The target is the sulfurtransferase complex subunit TusB from Gammaproteobacteria.

Target sequence: MPALHLLANPEAARTCLLAASDGDAVLLIGDGVFARRIAGRSGIRFGVLKDDAASRGLEPMAGLEVLTYDGFVEWVANFAKTVTWR

Starting nanobody, numbered sequentially along the chain: QVKLEESGGGLVQAGGSLRLSCAASERTVKIYSMAWFRQAPGAEREFVAVIRWKDGSTYYADSVKGRFTISRDNAKVTVYLQMNNLKREDTAVYFCAVRTRATISLDPESYAYWGQGTQVTVSS

Predicted complex (target, then binder):
């Protein structure tokens, strides 16, 4: 069952990636947006909440999908469970 | 399916301007965003600009910010790229692309449909 990982704490990024399986996604939220350099692992989709990145001065980058509300809805619909990393 | 037709390319002197157009036709899928990419000889395809169809929000590559403007005409299902203050490094084939997912991406592999490309050449 694919999981959606909500990464809110950049210092949890390594543990989050160790727990993630192929087919999972990692969505950077809050301060977790500062862990964006973890993007690029094959088999995992990586995204960032638009407002959280913009409010922290971070521009879009390759390897990260930018999610607004309808993008977040799309992701939630595609994953069976959510795991939050604070 | 969507068919993309670019136009407006050509030869222009440095400091000049061009306007590219890309019309989408024969649509059987929802368009979430349309983007311009470019490819210089011997280089990989590079993101230039993207516009989100729903609300018109835009993102630009740093190399073109302030000089290029992406815009759209919803009724014609057409995207434009206004290119001002052109430089020799802007010389490339410019491609229009459509993304059929609700998120924004700068990665060319995320785009489902592509135009044939239009050549832009900036002379010294």
């Amino acid at each position: 069952m694919p999981a959606l990982h909500l990464l809110a704490n950049p210092e949890a990024a390594r543990t989050c990636l160790l727990a993630a399986s192929d087919g999972d996604a990692v969505l950077l939220i809050g301060d977790g947006v500062f862990a964006r350099r973890i993007a690029g692992r094959s088999g995992i989709r990586f995204g960032v909440l638009k407002d959280d990145a913009a409010s922290r001065g971070l521009e879009p980058m390759a390897g990260l999908e930018v999610l607004t509300y309808d993008g977040f809805v799309e992701w939630v619909a595609n994953f069976a469970k959510t795991v939050t990393w604070r | 399916q969507v068919k993309l037709e670019e136009s407006g390319g050509g030869l222009v002197q440095a400091g000049g301007s061009l306007r590219l157009s890309c019309a989408a036709s024969e649509r059987t899928v929802k368009i979430y965003s349309m983007a311009w990419f470019r490819q210089a000889p011997g280089a990989e395809r590079e993101f230039v600009a993207v516009i989100r169809w729903k609300d018109g929000s835009t993102y630009y590559a740093d190399s073109v910010k302030g000089r290029f403007t992406i815009s759209r005409d919803n009724a014609k299902v057409t995207v434009y790229l206004q290119m001002n203050n052109l430089k020799r490094e802007d010389t490339a084939v410019y491609f229009c692309a459509v993304r059929t997912r609700a998120t924004i991406s700068l990665d060319p592999e995320s785009y489902a449909y592509w135009g044939q490309g239009t050549q832009v050449t900036v002379s010294s």

The structures and binding effects described here may be plausible, but all are computed and none is measured.

The first candidate makes the swaps R52T and R99A in the nanobody. Arg52, in CDR2, hydrogen-bonds to and lies against the target's Thr68 and forms a salt bridge with its Asp70. Arg99, in CDR3, pairs with target Glu65 but sits near the like-charged Arg45. The calculation disfavors this candidate and cannot place it reliably. The shorter side chains may fail to reach their partners, and the starting design stays as the current lead.

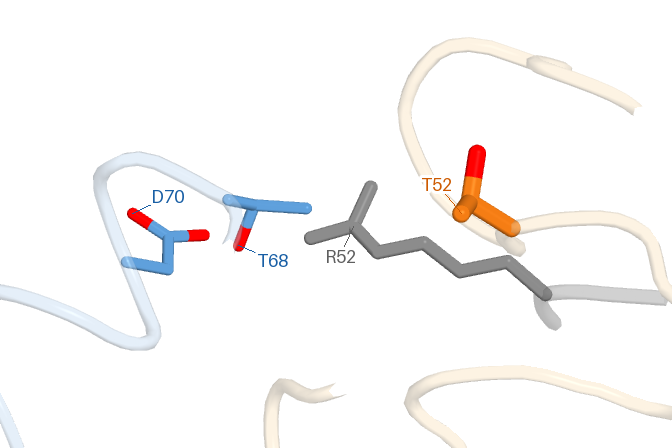
R52T beside target Thr68 and Asp70, with the old side chain in gray, the new one in orange and target residues in blue. The close-ups each come from a single predicted structure, whose polar contacts are dashed; the discussion ignores those that don't recur across predictions.

Next, R52K is combined with T103F and D107N in CDR3. Arg52 holds the target's Thr68 and Asp70, while Thr103 hydrogen-bonds to Glu65 and nestles against Leu67 and Gly71. Asp107 touches target Ala62 and hydrogen-bonds to the Gly63 backbone. Predicted affinity falls sharply, and no dependable pose emerges. A phenyl ring may crowd the threonine's site, though any of the swaps could be responsible.

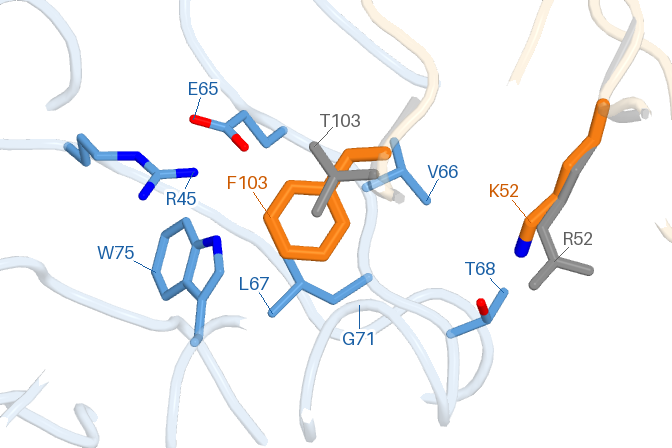
T103F and R52K laid onto the earlier pose, near target Glu65, Leu67, Thr68 and Gly71.

A102K and D107M both alter CDR3, where Ala102 rests on target Asp70 and makes a backbone hydrogen bond to Glu74, and Asp107 bonds to Gly63. The pair is predicted to be strongly deleterious, leaving the binding mode uncertain. Lysine may lack room despite the acidic surroundings, and methionine cannot reproduce the aspartate's hydrogen bond.

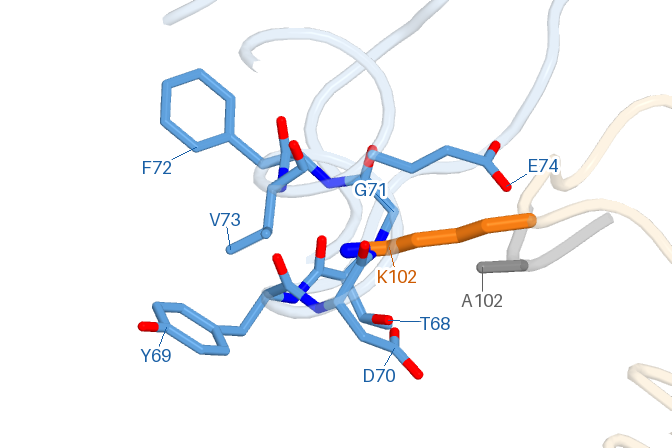
A102K overlaid on the earlier pose, with target Asp70, Gly71 and Glu74.

R52Y alone replaces the arginine that contacts the target's Thr68 and Asp70. Predicted affinity rises substantially, making this the current lead. Tyr52 lies against Thr68 without the salt bridge, and the nanobody's Ala102 gains a backbone-to-backbone hydrogen bond with target Gly71. The ring probably offers a firmer packing surface than the flexible arginine and may help CDR3 settle.

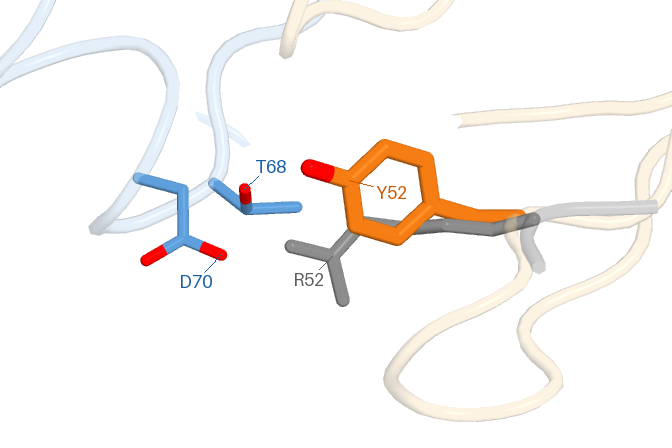
R52Y with target Thr68 and Asp70.

Y59S in CDR2 and L106A in CDR3 shorten side chains that both touch target Pro60, with Leu106 also reaching Met61. The calculation strongly disfavors the result and finds no convincing pose. Stripping so much nonpolar surface likely leaves this target loop poorly covered.

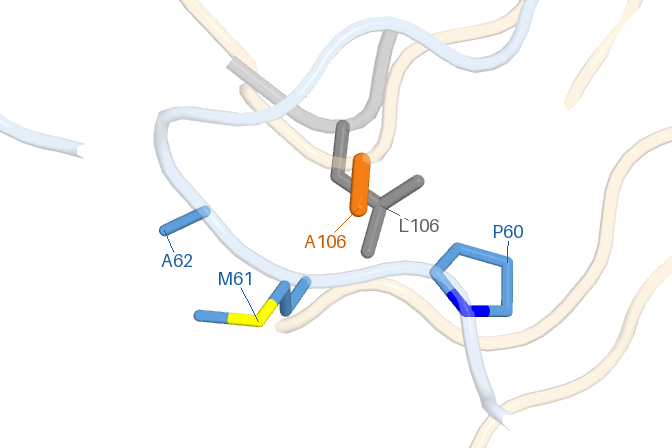
L106A beside target Pro60, Met61 and Ala62.

I104Y changes the CDR3 residue that leans on target Val66 and pairs with it backbone to backbone. A large fall in affinity is predicted, and the complex is no longer well defined. Isoleucine's branched side chain suits an extended backbone, and the bigger tyrosine may disturb the pairing with the target's strand.

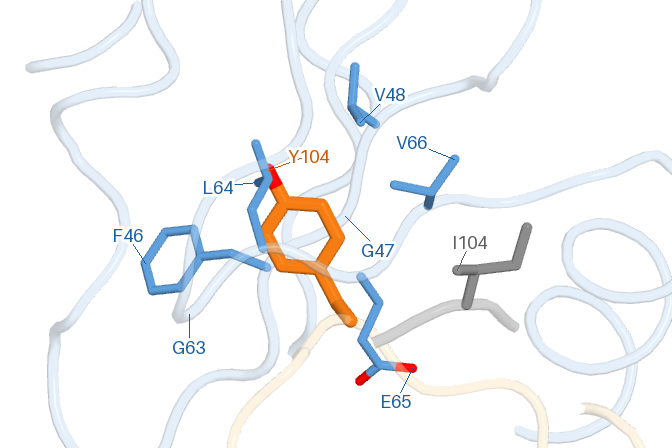
I104Y laid onto the earlier pose, near target Val48, Glu65 and Val66.

S110H enlarges a CDR3 serine that has no persistent contact with the target. The swap is predicted to be neutral and is not kept. His110 reaches target Glu65, and the nanobody's Thr103 picks up Trp75, but these added contacts bring no evident benefit.

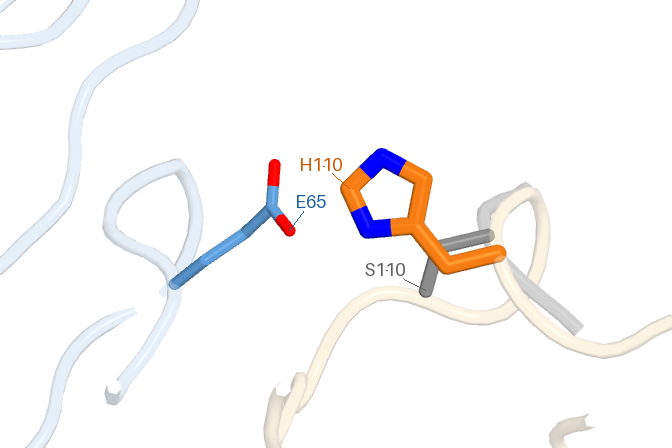
S110H with target Glu65.

The next candidate pairs A102P with T103M. In the current lead, Ala102 meets the target's Asp70 and Gly71, and Thr103 hydrogen-bonds to Glu65 and touches Leu67. This combination is heavily disfavored by the calculation, with no trustworthy pose. Losing the threonine hydroxyl is a plausible cause, although the proline's share cannot be separated here.

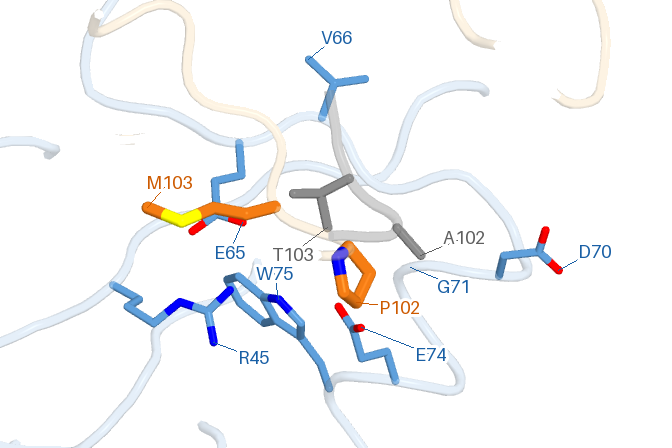
A102P and T103M overlaid on the earlier pose, with target Glu65, Asp70, Gly71 and Glu74.

T103M together with I104Y replaces the residues that bond to target Glu65 and Val66. Predicted affinity drops steeply, and the nanobody's placement becomes unclear. Since I104Y was damaging alone, this says little about the methionine itself.

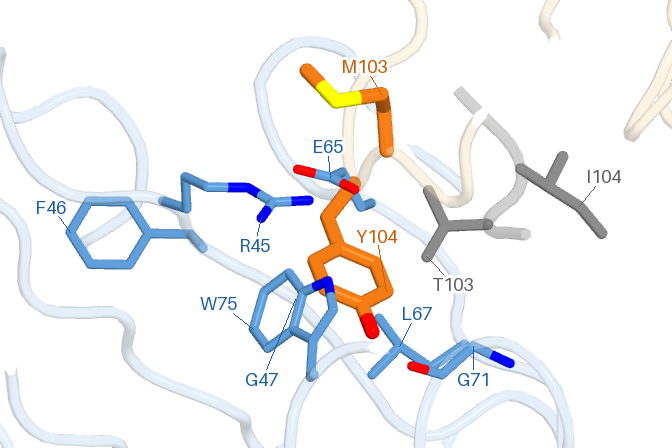
I104Y and T103M laid onto the earlier pose, near target Arg45, Glu65 and Leu67.

R99K and A102P change the arginine lying between the target's Glu65 and Arg45 and the alanine against its Asp70 and Gly71. They are predicted to be beneficial and enter the current lead. Lys99 only grazes Glu65, while Pro102 fits against Asp70, Gly71 and Glu74, with backbone hydrogen bonds to Thr68 and Gly71. The nanobody's Ile104 also gains contact with target Lys50. Proline may stiffen the loop, and lysine may ease repulsion from Arg45, but neither effect is isolated. That proline is tolerated here casts suspicion on T103M in their earlier pairing.

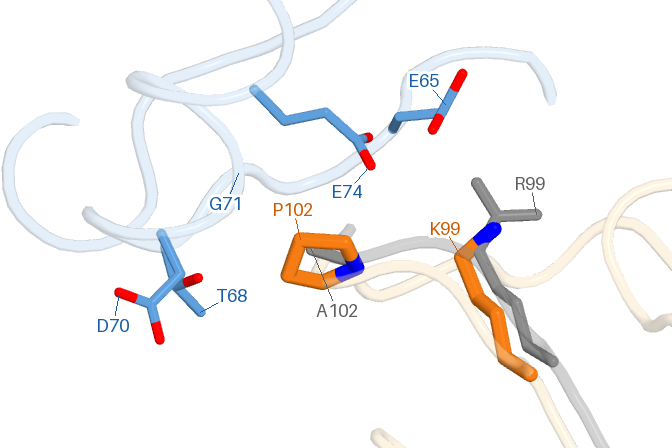
A102P and R99K with target Glu65, Thr68, Asp70, Gly71 and Glu74.

Y59D and D107N act on the tyrosine covering target Pro60 and the aspartate bonded to Gly63. The calculation comes out firmly against them and yields no reliable pose. Aspartate is a poor substitute for a ring stacked on proline, and neutral asparagine may hold the backbone less well.

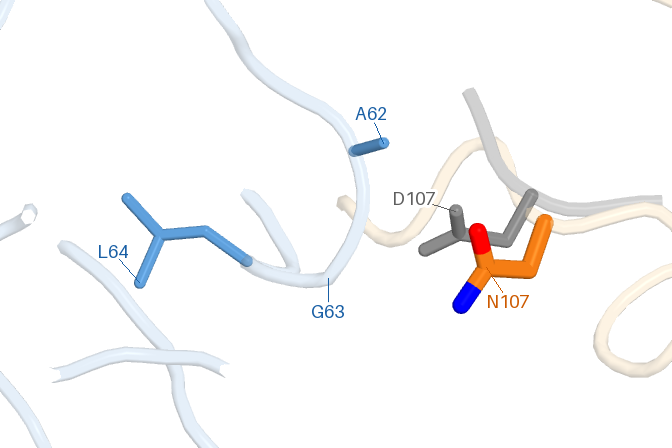
D107N overlaid on the earlier pose, beside target Ala62, Gly63 and Leu64.

P102Q exchanges the proline seated on the target's Asp70, Gly71 and Glu74. It is predicted to be highly deleterious, and the pose is left unresolved. With both alanine and proline accommodated, this position seems to need a compact side chain against the helix.

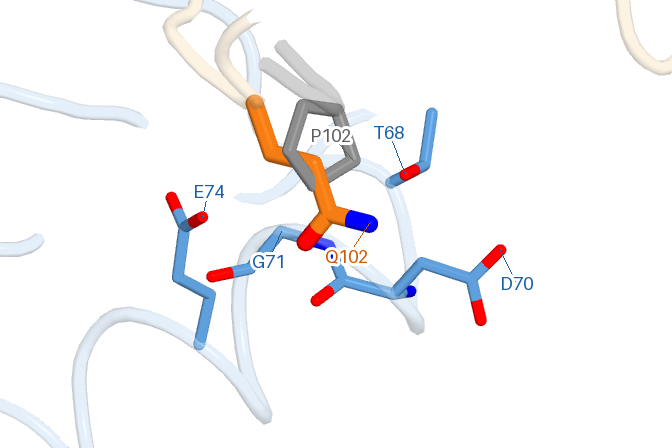
P102Q laid onto the earlier pose, with target Thr68, Asp70, Gly71 and Glu74.

S57H in CDR2 comes with R101D in CDR3. Ser57 hydrogen-bonds to target Lys50, and Arg101, which started out near the target's Arg45, now pairs with Glu74. Predicted affinity rises, and this becomes the current lead. His57 lies against Lys50, and Asp101 forms a salt bridge with Arg45 despite nearby Glu65. In the nanobody, Tyr52 shifts its hydrogen bond from Thr68 to Asp70 and Tyr59 reaches Val66, while Lys54 and Asp55 lose their salt bridges to Asp70 and Lys50. Complementing Arg45 may explain the gain, though the histidine could contribute.

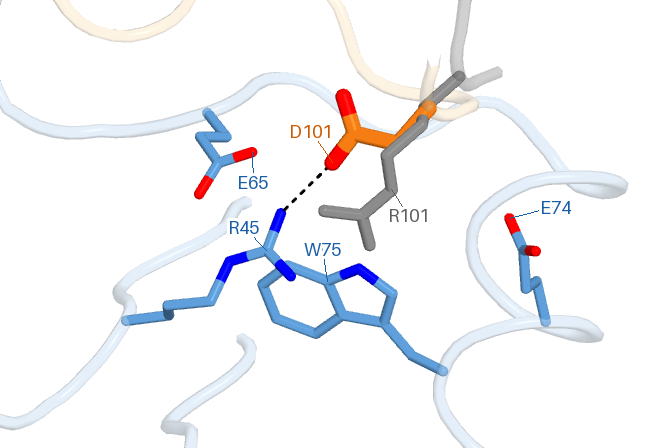
R101D among target Arg45, Glu65, Glu74 and Trp75.

H57S with I104Y reverts the histidine on target Lys50 and replaces the isoleucine paired with Val66. Predicted affinity falls a long way, with no credible pose. The tyrosine is the likelier cause, given its effect alone.

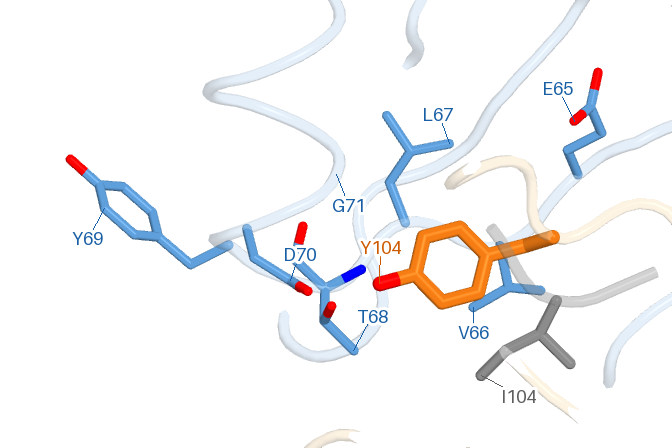
I104Y overlaid on the earlier pose, near target Glu65, Val66 and Leu67.

Another candidate combines H57S, L106V and S110H. His57 touches target Lys50, Leu106 covers Pro60 and Met61, and Ser110 has no lasting partner. The calculation favors this set, which becomes the current lead. Ser57 again hydrogen-bonds to Lys50, Val106 adds Ala62 to the leucine's contacts, and His110 meets Glu65. The nanobody's Tyr52 returns to bonding with Thr68 and Asp55 regains Lys50, although packing on target Asp70, Val66 and Trp75 is reduced and Asp101 nears the like-charged Glu74. Valine may fit the target loop more snugly, but the credit belongs to the whole set.

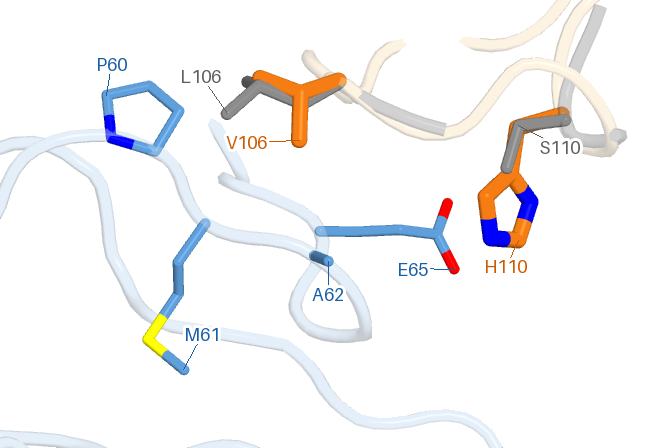
L106V and S110H with target Pro60, Met61, Ala62 and Glu65.

Y59D, D101Y and P102K replace residues that engage, respectively, the target's Pro60, Arg45 and the helix around Gly71. Their predicted effect is severely deleterious, and the model settles on no clear pose. Lost packing, a lost salt bridge and crowding at the helix could each contribute.

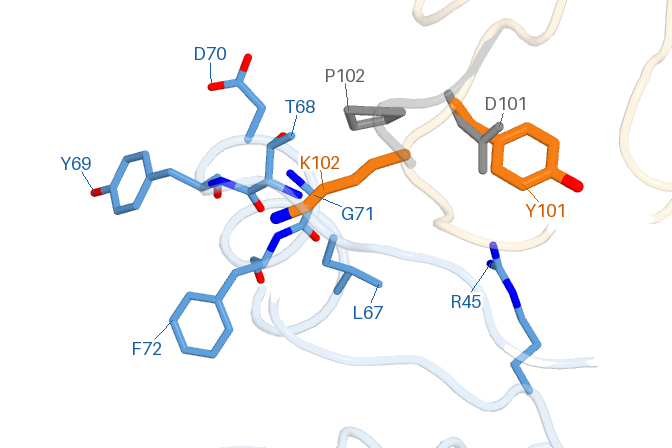
D101Y and P102K laid onto the earlier pose, near target Arg45, Asp70 and Gly71.

D55N, D101S and T103S alter the aspartates paired with target Lys50 and Arg45 and the threonine against Glu65 and Leu67. The calculation strongly disfavors the candidate, whose position on the target is uncertain. Neutralizing the aspartates removes their charge pairing, and serine lacks threonine's methyl group, so several losses probably add up.

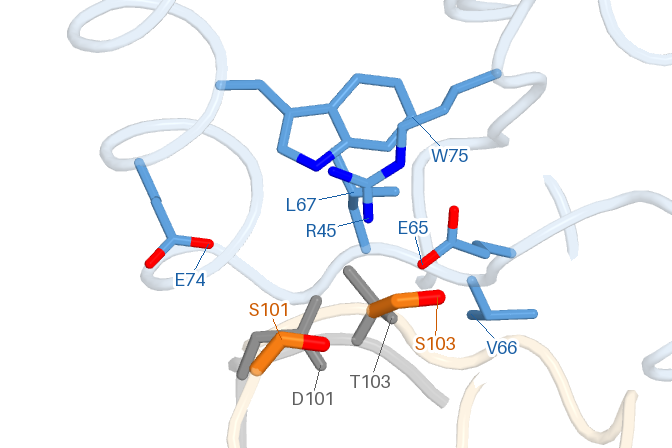
T103S and D101S overlaid on the earlier pose, with target Arg45, Glu65 and Leu67.

The best design overall carries R52Y, R99K, R101D, A102P, L106V and S110H. It is strongly favored over the start by the calculation, and its interface is modelled with confidence.

Final sequence: QVKLEESGGGLVQAGGSLRLSCAASERTVKIYSMAWFRQAPGAEREFVAVIYWKDGSTYYADSVKGRFTISRDNAKVTVYLQMNNLKREDTAVYFCAVKTDPTISVDPEHYAYWGQGTQVTVSS

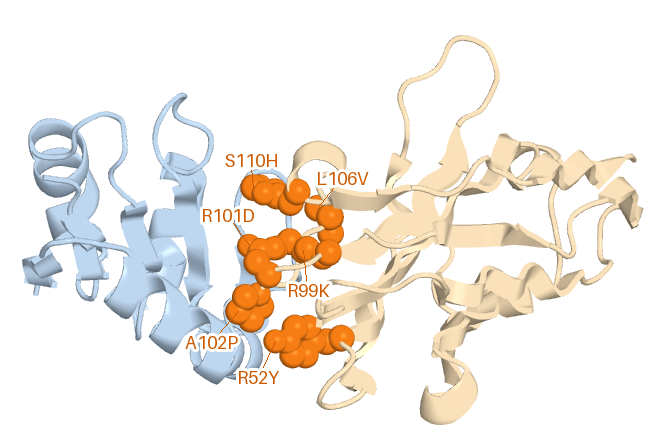
The final complex, with the target in pale blue, the nanobody in pale orange and the side chains that differ from the start as orange spheres.

Against TusB, the predictions favor a CDR3 that fits closely along the target's strand and adjoining helix. In the nanobody, that means compact Pro102 against the helix, Thr103 bonding to target Glu65 and touching Leu67, and Ile104 pairing with the Val66 backbone. Tyr52 on target Thr68 is the clearest single gain. Tyr59 and Val106 supply nonpolar cover around target Pro60, with Asp107 bonded to Gly63.

Around this core, the favored design matches charges, placing its Asp101 at target Arg45, Asp55 at Lys50, Lys54 at Asp70, Lys65 at Glu59 and Lys99 at Glu65, though none of these pairs is shown to be essential alone. The firmest things to avoid are glutamine at nanobody position 102 and tyrosine at 104, each strongly disfavored by itself. Lysine at 102, bulky residues at 103, small polar residues at 59 and loss of Asp107 also look unfavorable, but only on the evidence of combined swaps.